# Shaping an antibody against a RelE/ParE family toxin

The target is a type II toxin-antitoxin system toxin of the RelE/ParE family, from Chitinophagaceae, and the binder is an antibody Fv. All structures and outcomes here are computed, so each effect on binding is inferred from a prediction rather than measured.

Target sequence: MASKPKEIIVSPLAAKDLDELYHYLQSEFEQIAVEKFNKKWISFLAVIATHPRLFPILNKQKNLRKYAIHPKTLIVYKPSVRAIEIVTVFNNRQNPKNLKLLISRKK

Starting design: VH: EVKLDETGGGLVQPGRPMKLSCVASGFTFNDYWMNWVRQSPEKGLEWVAQIRSKKYNYETYYSDSVKGRFTISRDDSKSSVYLQMNNLRAEDMGIYYCTSQKNGLDYWGQGTLVTVSA VL: DVVMTQTPLSLPVSLGDQASISCRSSQSLKNLLLRGFGHWYLQKPGQSPKLLIYKTSKRASGVPDRFSGSGSGTDFTLKISRVEAEDLGVYFCSQTLDHPYTFGGGTKLEIK

Predicted structure:
């Protein structure tokens, strides 16, 4: 396999996004939906830990990449020398404008 | 009005089998996932096994400590869940509760004591 | 396995006191995910456990409003605003996020 796995760091924004997504899934769907998402989540983290550049670029200047873990759920992450940061977990139903703000360059 | 009644516990020698039963009433049994949880002074509360509803193909799950020795099953027509315990060991000793699951472990029976003694 | 660590082990109180019990989970990448899967139970002497609080903060049916639950990150807290004699027993936290489901070691609430 490739080099040793990089450390995964979940940003405060991504942590909040995950909490909101799981709460939504629990309130609107059965526990099985949360379990299926959790399995995909763990698998995704394992893949990017060893292959950080596998998935498409979202923003080259900010070094952001994207992965559609579900048709309506996009994970945005940033590989670096030391680690991989999960920047946000975007869900079209919850936060449609947050993705535009994240990828825009104000400064 | 919710009731879960465990039966079948007692004294058993190591290596012997035992079968526990649990009869439910007062809720829509077919919609709930069912679990067995045991309690001992040494280990506290310990989850043992789960069987899911018909909607989820009656999938079963076991703790590593009982996998291969215990079998959970259910009969929706009798609102009952069962635990077949084979090759019992001293560490299996304790009070066994059946529990129903929808939000957390929502309802618990009064428990049935399993004593494993040489 | 997700380890649930409760503190304190024993909590002596006078009737009418406020009581607080803590539970911490071991899962770092899943710690915020436990909000919907953290639960509290009370086992009174000679009885089976009964659900008090589910999904961190929701009271089960028939549970008085003097019981409240909260959570942040890996930490869950159960508070009793005014302890009554009927509240005596052992309190357990649990998680139902991943198999095996796991429980805290318990906190014994005692008068005096």
């Amino acid at each position: 396999m490739a080099s040793k796995p990089k450390e995964i760091i979940v940003s405060p924004l991504a942590a909040k996004d995950l909490d909101e997504l799981y709460h939504y899934l629990q309130s609107e769907f059965e526990q099985i939906a949360v379990e299926k998402f959790n399995k995909k989540w763990i698998s995704f983290l394992a893949v990017i830990a060893t292959h950080p550049r596998l998935f498409p670029i979202l923003n080259k200047q900010k070094n952001l990449r994207k992965y559609a873990i579900h048709p309506k759920t996009l994970i945005v992450y940033k590989p670096s020398v030391r680690a991989i940061e999960i920047v946000t977990v975007f869900n079209n139903r919850q936060n449609p404008k947050n993705l535009k703000l994240l990828i825009s360059r104000k400064k | 009005e919710v009731k879960l009644d465990e039966t079948g516990g007692g004294l058993v020698q190591p290596g012997r089998p035992m079968k526990l039963s649990c009869v439910a009433s007062g809720f829509t049994f077919n919609d709930y996932w069912m679990n067995w949880v045991r309690q001992s002074p040494e280990k506290g509360l310990e989850w043992v096994a789960q069987i899911r509803s018909k909607k989820y193909n009656y999938e079963t799950y076991y703790s590593d400590s009982v996998k291969g020795r215990f079998t959970i099953s259910r009969d929706d027509s009798k609102s009952s869940v069962y635990l077949q315990m084979n090759n019992l060991r001293a560490e299996d000793m304790g009070i066994y509760y059946c529990t129903s699951q929808k939000n957390g472990l929502d309802y618990w029976g009064q428990g049935t004591l399993v004593t494993v003694s040489a | 396995d997700v380890v649930m660590t409760q503190t304190p082990l024993s909590l002596p109180v006078s009737l009418g006191d406020q009581a607080s019990i803590s539970c911490r989970s071991s899962q770092s990448l899943k710690n915020l995910l436990l909000r919907g899967f953290g639960h509290w139970y009370l086992q009174k002497p000679g009885q089976s456990p009964k659900l008090l609080i589910y999904k961190t903060s929701k009271r089960a049916s028939g549970v008085p409003d003097r019981f409240s639950g909260s959570g942040s990150g890996t930490d869950f807290t159960l508070k009793i605003s005014r302890v009554e004699a009927e509240d005596l027993g052992v309190y357990f936290c649990s998680q139902t996020l991943d198999h095996p489901y796991t429980f805290g070691g318990g906190t014994k609430l005692e008068i005096k």

Numbering runs sequentially along each chain. Binder residues are marked heavy or light; all others belong to the target.

The starting design sits mainly against helices. In CDR-L1, light L29 touches L45, light K30 touches I42, and light L33 lies against L18 and Y22. Light R35 forms a salt bridge with D19, light G36 makes a backbone hydrogen bond to Q26, and light F37 covers Q31 and V34.

Heavy W33 in CDR-H1 rests on Q31, which also hydrogen-bonds with heavy Q101 and light T96. In CDR-H2, heavy R52 pairs with E35, heavy K55 pairs with E30, and heavy Y56 hydrogen-bonds to E30 while touching I32.

## Light K30E and light R35F

Are these changes bad news for binding? Yes, predicted binding suffers. Light K30 loses its place by I42 and light R35 its bridge to D19, as the model finds no reliable pose. Phenylalanine cannot pair with an acid, which may contribute. The starting design stays.

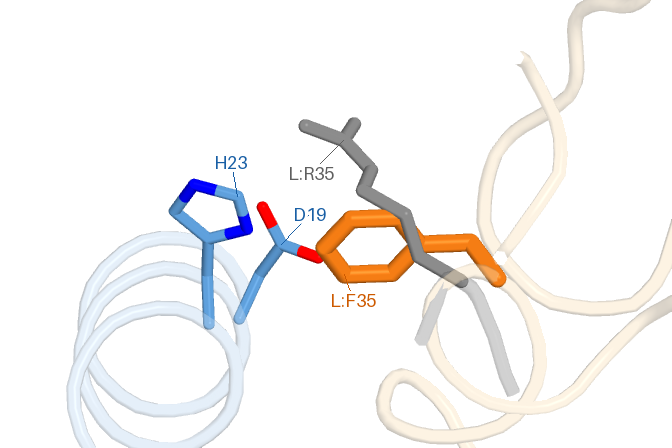
Light R35F near target D19 and H23, laid onto the earlier pose, with the old side chain gray, the new one orange and target residues blue. Each close-up shows one of several predicted models, with close polar atoms joined by dashes; the description keeps to bonds found in a majority of the models.

## Light L29Q and light G36N

How does binding shift with this pair? It is predicted to shift downward, and the placement becomes uncertain. Glutamine is a more polar partner for L45, and asparagine may crowd the backbone bond between light G36 and Q26. Neither change is kept.

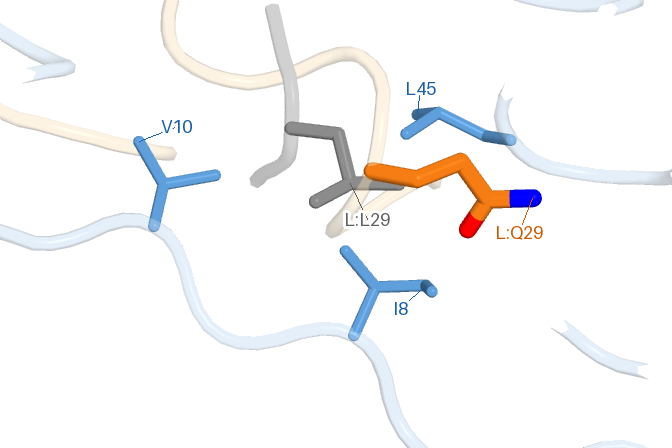
Light L29Q with target I8, V10 and L45.

## Heavy R52Y and heavy Y56W

These changes would impair recognition: true? True, according to the prediction, which settles on no clear pose. Tyrosine lacks the charge that pairs heavy R52 with E35, and tryptophan lacks the hydroxyl that heavy Y56 can offer E30. Both are dropped.

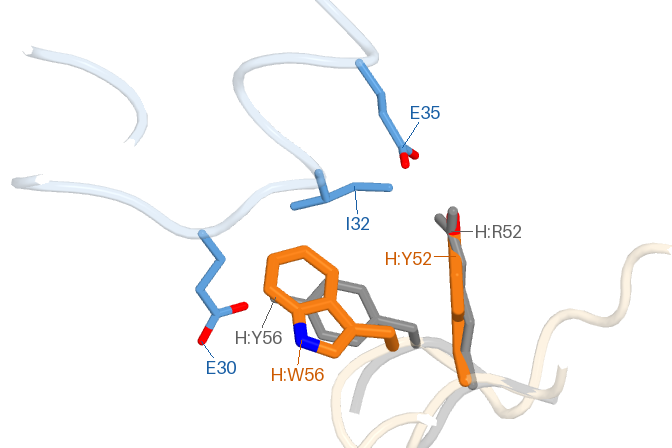
Heavy Y56W and heavy R52Y, laid onto the earlier pose, with target E30, I32 and E35.

## Heavy R52Q and light D98S

Is this pair expected to enhance or reduce affinity? It is expected to reduce it, with no dependable pose. Light D98, in CDR-L3, has no steady contact to lose, so suspicion falls on the missing charge opposite E35, though the changes are not tested separately. The starting design remains.

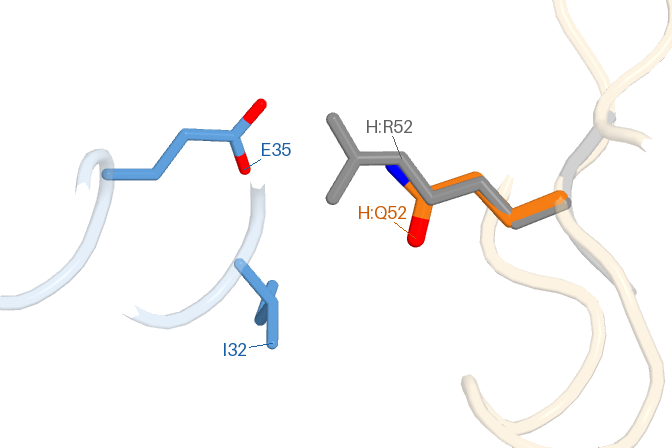
Heavy R52Q, laid onto the earlier pose, with target I32 and E35.

## Light N31Y and light L33P

After these changes, does the binder hold on more or less avidly? More avidly, the model suggests. Light N31 has no steady partner, whereas tyrosine reaches the nonpolar V10, A15 and L18 and makes a backbone hydrogen bond to W41. Light P33 keeps L18 and Y22 and adds D19.

The pose shifts, bringing light L32 onto I42, light R35 onto H23 and light L97 onto Y22. The ring may bury a greasy patch while proline steadies the loop. This becomes the best design so far.

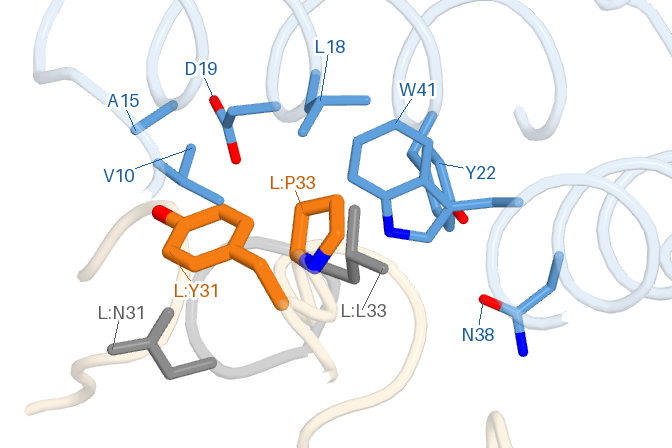
Light L33P and light N31Y with target V10, A15, L18, D19, Y22, N38 and W41.

## Light L32E and light L97I

Does this pair spell trouble? Yes, predicted binding suffers badly, and no trustworthy pose emerges. Glutamate puts a charge where light L32 meets the nonpolar I42. Isoleucine branches closer to the backbone than light L97 and may fit Y22 and N38 differently. Both leucines stay.

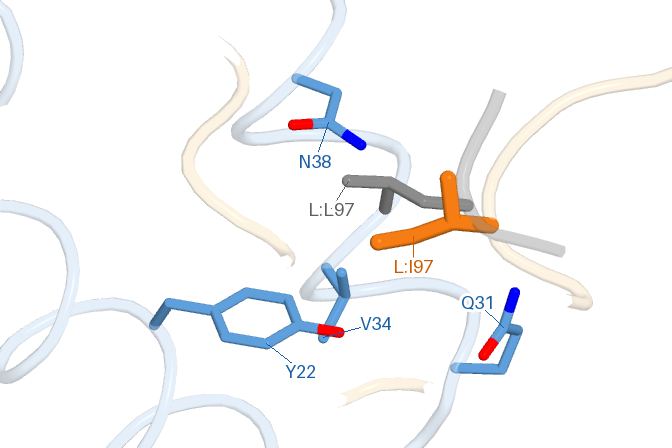
Light L97I with target Y22, Q31, V34 and N38.

## Light L32Q and light P33Y

Which way does binding move here? Sharply downward, in the prediction. Light Q32 still touches I42 and even hydrogen-bonds to N38. But light Y33 keeps only D19 and Y22, losing L18, while light Y31 leaves A15 and light L97 leaves Y22. The new bond apparently cannot repay the lost packing, and the pair is dropped.

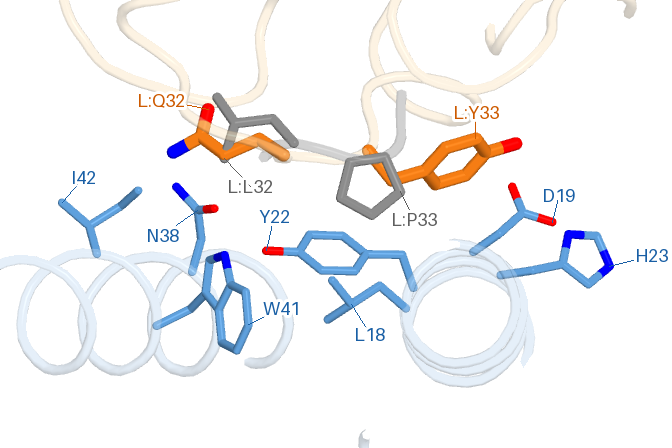
Light P33Y and light L32Q with target L18, D19, Y22, H23, N38, W41 and I42.

## Heavy Y56T and light Y101A

Is it true that these changes weaken recognition? It is, as modelled. Heavy T56 keeps I32 but loses the bond to E30, and alanine ends a faint contact between light Y101, in CDR-L3, and Q31. Heavy W33 gains E35, but light K30 leaves I42 and light Y31 trades V10 and A15 for I8 and L45. That distant rearrangement may be the cost. Neither change is kept.

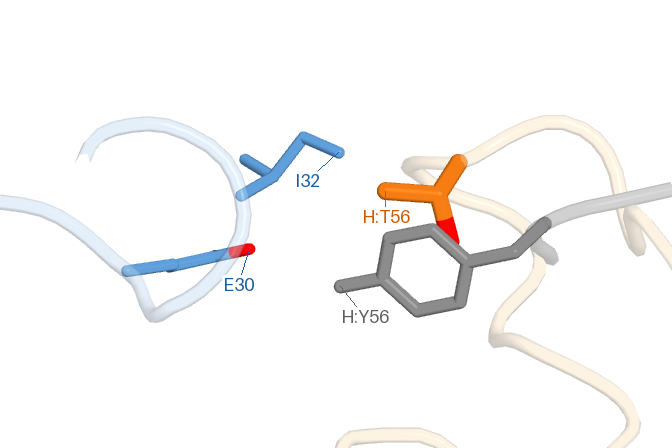
Heavy Y56T with target E30 and I32.

## Heavy R52Y and light F37L

Should affinity rise or fall with this pair? It is expected to fall steeply, leaving the pose unresolved. The charge facing E35 disappears again, and leucine offers less surface than the light F37 ring spread over Q26, Q31 and V34. Both changes are dropped.

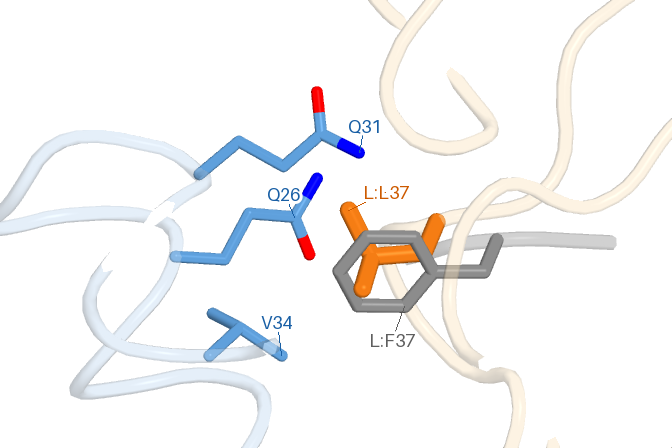
Light F37L with target Q26, Q31 and V34.

## Heavy W33F and light P33N

Is the grip now tighter or looser? Much looser, the prediction suggests, with no convincing placement. Phenylalanine gives Q31 a smaller ring to rest against, and asparagine puts a flexible, polar residue where proline meets L18, D19 and Y22. Either could matter, and neither is kept.

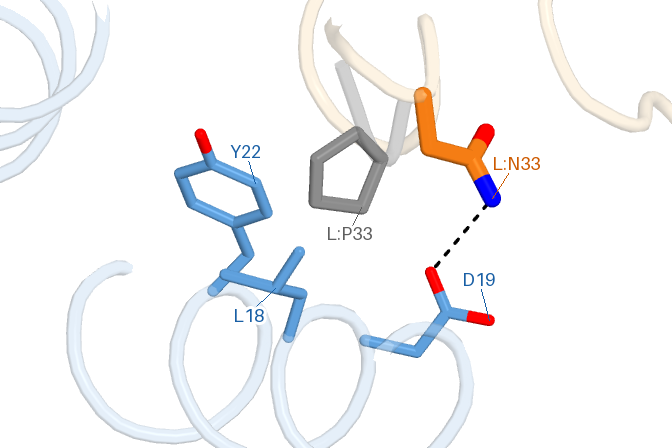
Light P33N with target L18, D19 and Y22.

## Heavy W33N and light R35G

Is this bad news for binding? Yes, predicted binding drops a long way. Heavy N33 loses Q31, and light G35 merely brushes D19, H23 and Q26, with no salt bridge. Heavy R52 gains I32, which seems little compensation for two large side chains. The best design so far stands.

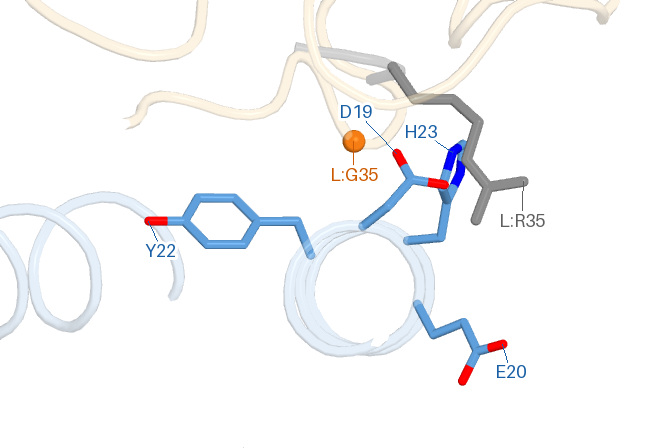
Light R35G with target D19, E20, Y22 and H23.

## Heavy Y56N and heavy Q101Y

How does binding respond to these changes? It is predicted to shift upward. Heavy N56 keeps I32 but gives up the bond to E30. In CDR-H3, heavy Q101 only grazes Q31 in the current pose, whereas tyrosine both lies against it and hydrogen-bonds to it. That fuller contact is a plausible, unisolated cause. Both changes are carried forward.

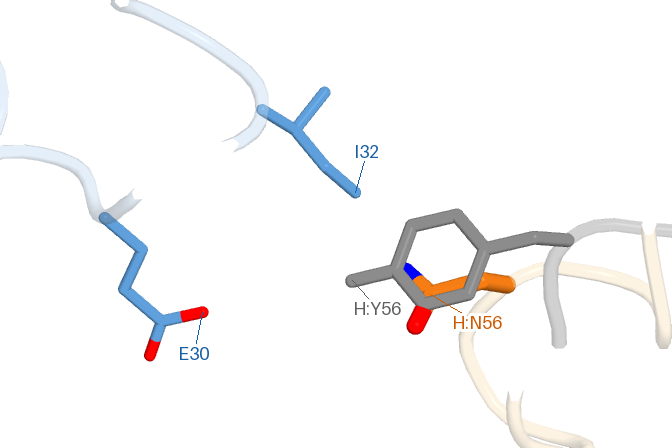
Heavy Y56N with target E30 and I32.

## Heavy Y101R and light G36R

Two new arginines would impair recognition: true? True, and severely in the model, which cannot place the binder reliably. Heavy R101 removes the ring on Q31, and light R36 adds bulk where glycine's backbone bonds to Q26. Positive charge alone does not seem to suit this surface, and both are dropped.

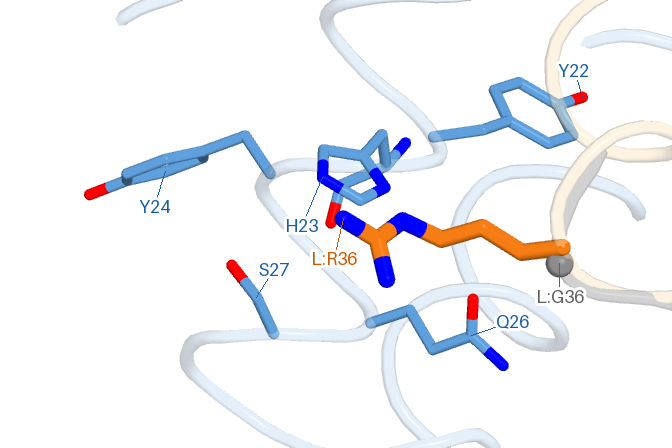
Light G36R, laid onto the earlier pose, with target Y22, H23, Y24, Q26 and S27.

## Light Y31L and light R35P

Do we expect enhanced or reduced affinity? Greatly reduced. Light L31 keeps the backbone bond to W41 but exchanges V10, A15 and L18 for I8 and L45. Light P35 loses H23 and the salt bridge, scarcely reaching D19, and light K30 leaves I42. The loop seems to lose two anchors at once, so neither change is kept.

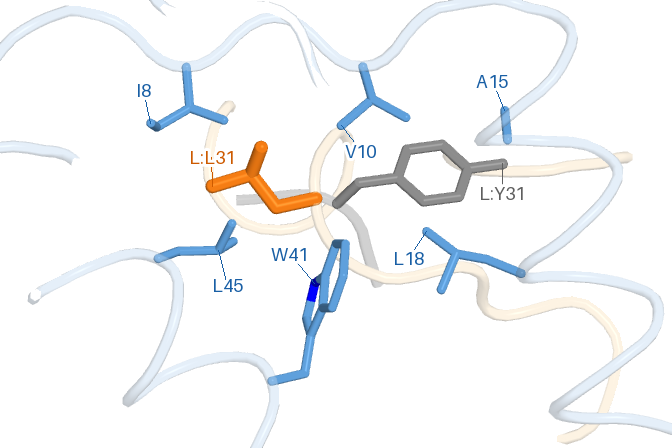
Light Y31L with target I8, V10, A15, L18, W41 and L45.

## Light Y31N and light P33L

With these starting residues restored, is binding more or less avid? Less avid, by prediction. Light N31 again has no steady partner, while light L33 meets L18, Y22 and W41. Light L29 gains I8, and light R35 packs against D19 instead of H23, but light L97 loses Y22. This supports tyrosine and proline as a pair, and they stay.

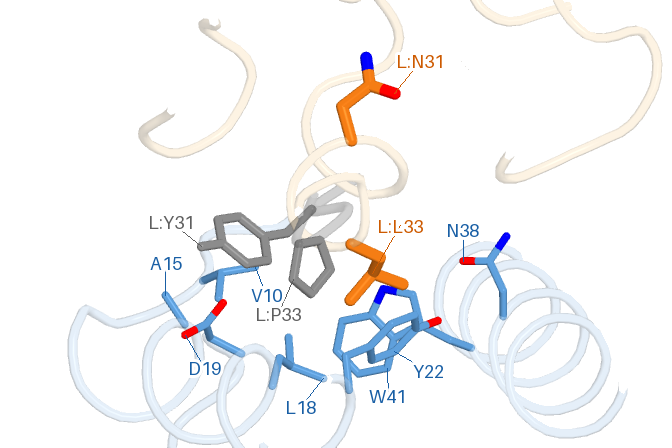
Light P33L and light Y31N with target V10, A15, L18, D19, Y22, N38 and W41.

## Heavy N30S and light K30V

Are these changes bad news? No, good news: predicted binding rises. Heavy position 30, in CDR-H1, has no steady contact before or after. Light V30 touches I42 as lysine does, and light R35 adds packing against D19. An uncharged valine may suit I42 better, but the contacts explain little. Both changes are kept.

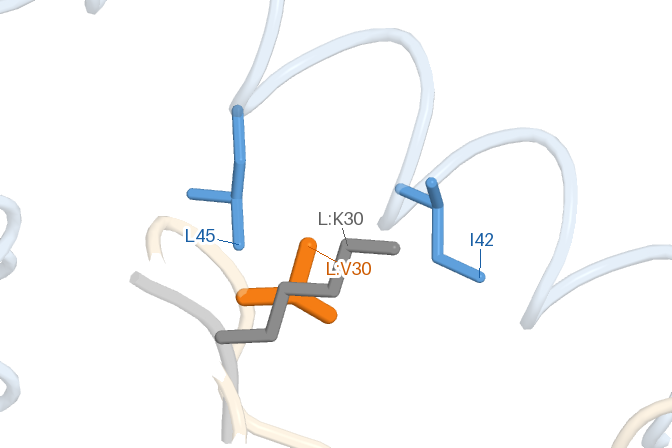
Light K30V with target I42 and L45.

## What this target wants

The best design overall carries heavy N30S, Y56N and Q101Y with light K30V, N31Y and L33P. It is predicted to bind far better than the start, though its modelled interface is only moderately confident.

Final design: VH: EVKLDETGGGLVQPGRPMKLSCVASGFTFSDYWMNWVRQSPEKGLEWVAQIRSKKNNYETYYSDSVKGRFTISRDDSKSSVYLQMNNLRAEDMGIYYCTSYKNGLDYWGQGTLVTVSA VL: DVVMTQTPLSLPVSLGDQASISCRSSQSLVYLPLRGFGHWYLQKPGQSPKLLIYKTSKRASGVPDRFSGSGSGTDFTLKISRVEAEDLGVYFCSQTLDHPYTFGGGTKLEIK

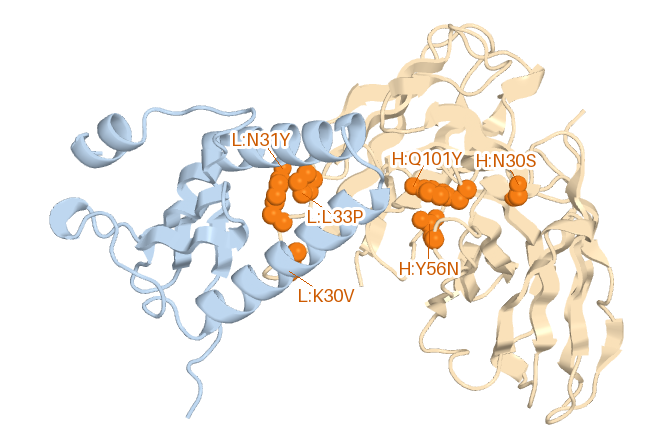
The final complex, with the target pale blue, the binder pale orange and side chains that differ from the start as orange spheres.

The predictions favor a CDR-L1 that covers the target's nonpolar surface: tyrosine at light 31 over V10, A15 and L18, proline at light 33 against L18 and Y22, and valine and leucine at light 30 and 32 beside I42. Around Q31 they favor rings, namely heavy W33, heavy Y101 and light F37. Light G36 and T96 supply backbone bonds to Q26 and Q31, and light L97 meets Y22 and N38.

They also favor positive charges facing the acids: light R35 at D19, heavy R52 at E35 and heavy K55 at E30, although that lysine is never varied. Heavy 56 can be small and still touch I32.

Designs fare worse when they remove either arginine, shrink the rings around Q31, enlarge light G36 or put polar side chains at light 32. Because every change comes with a partner, these preferences are firmer for the combinations than for any single residue.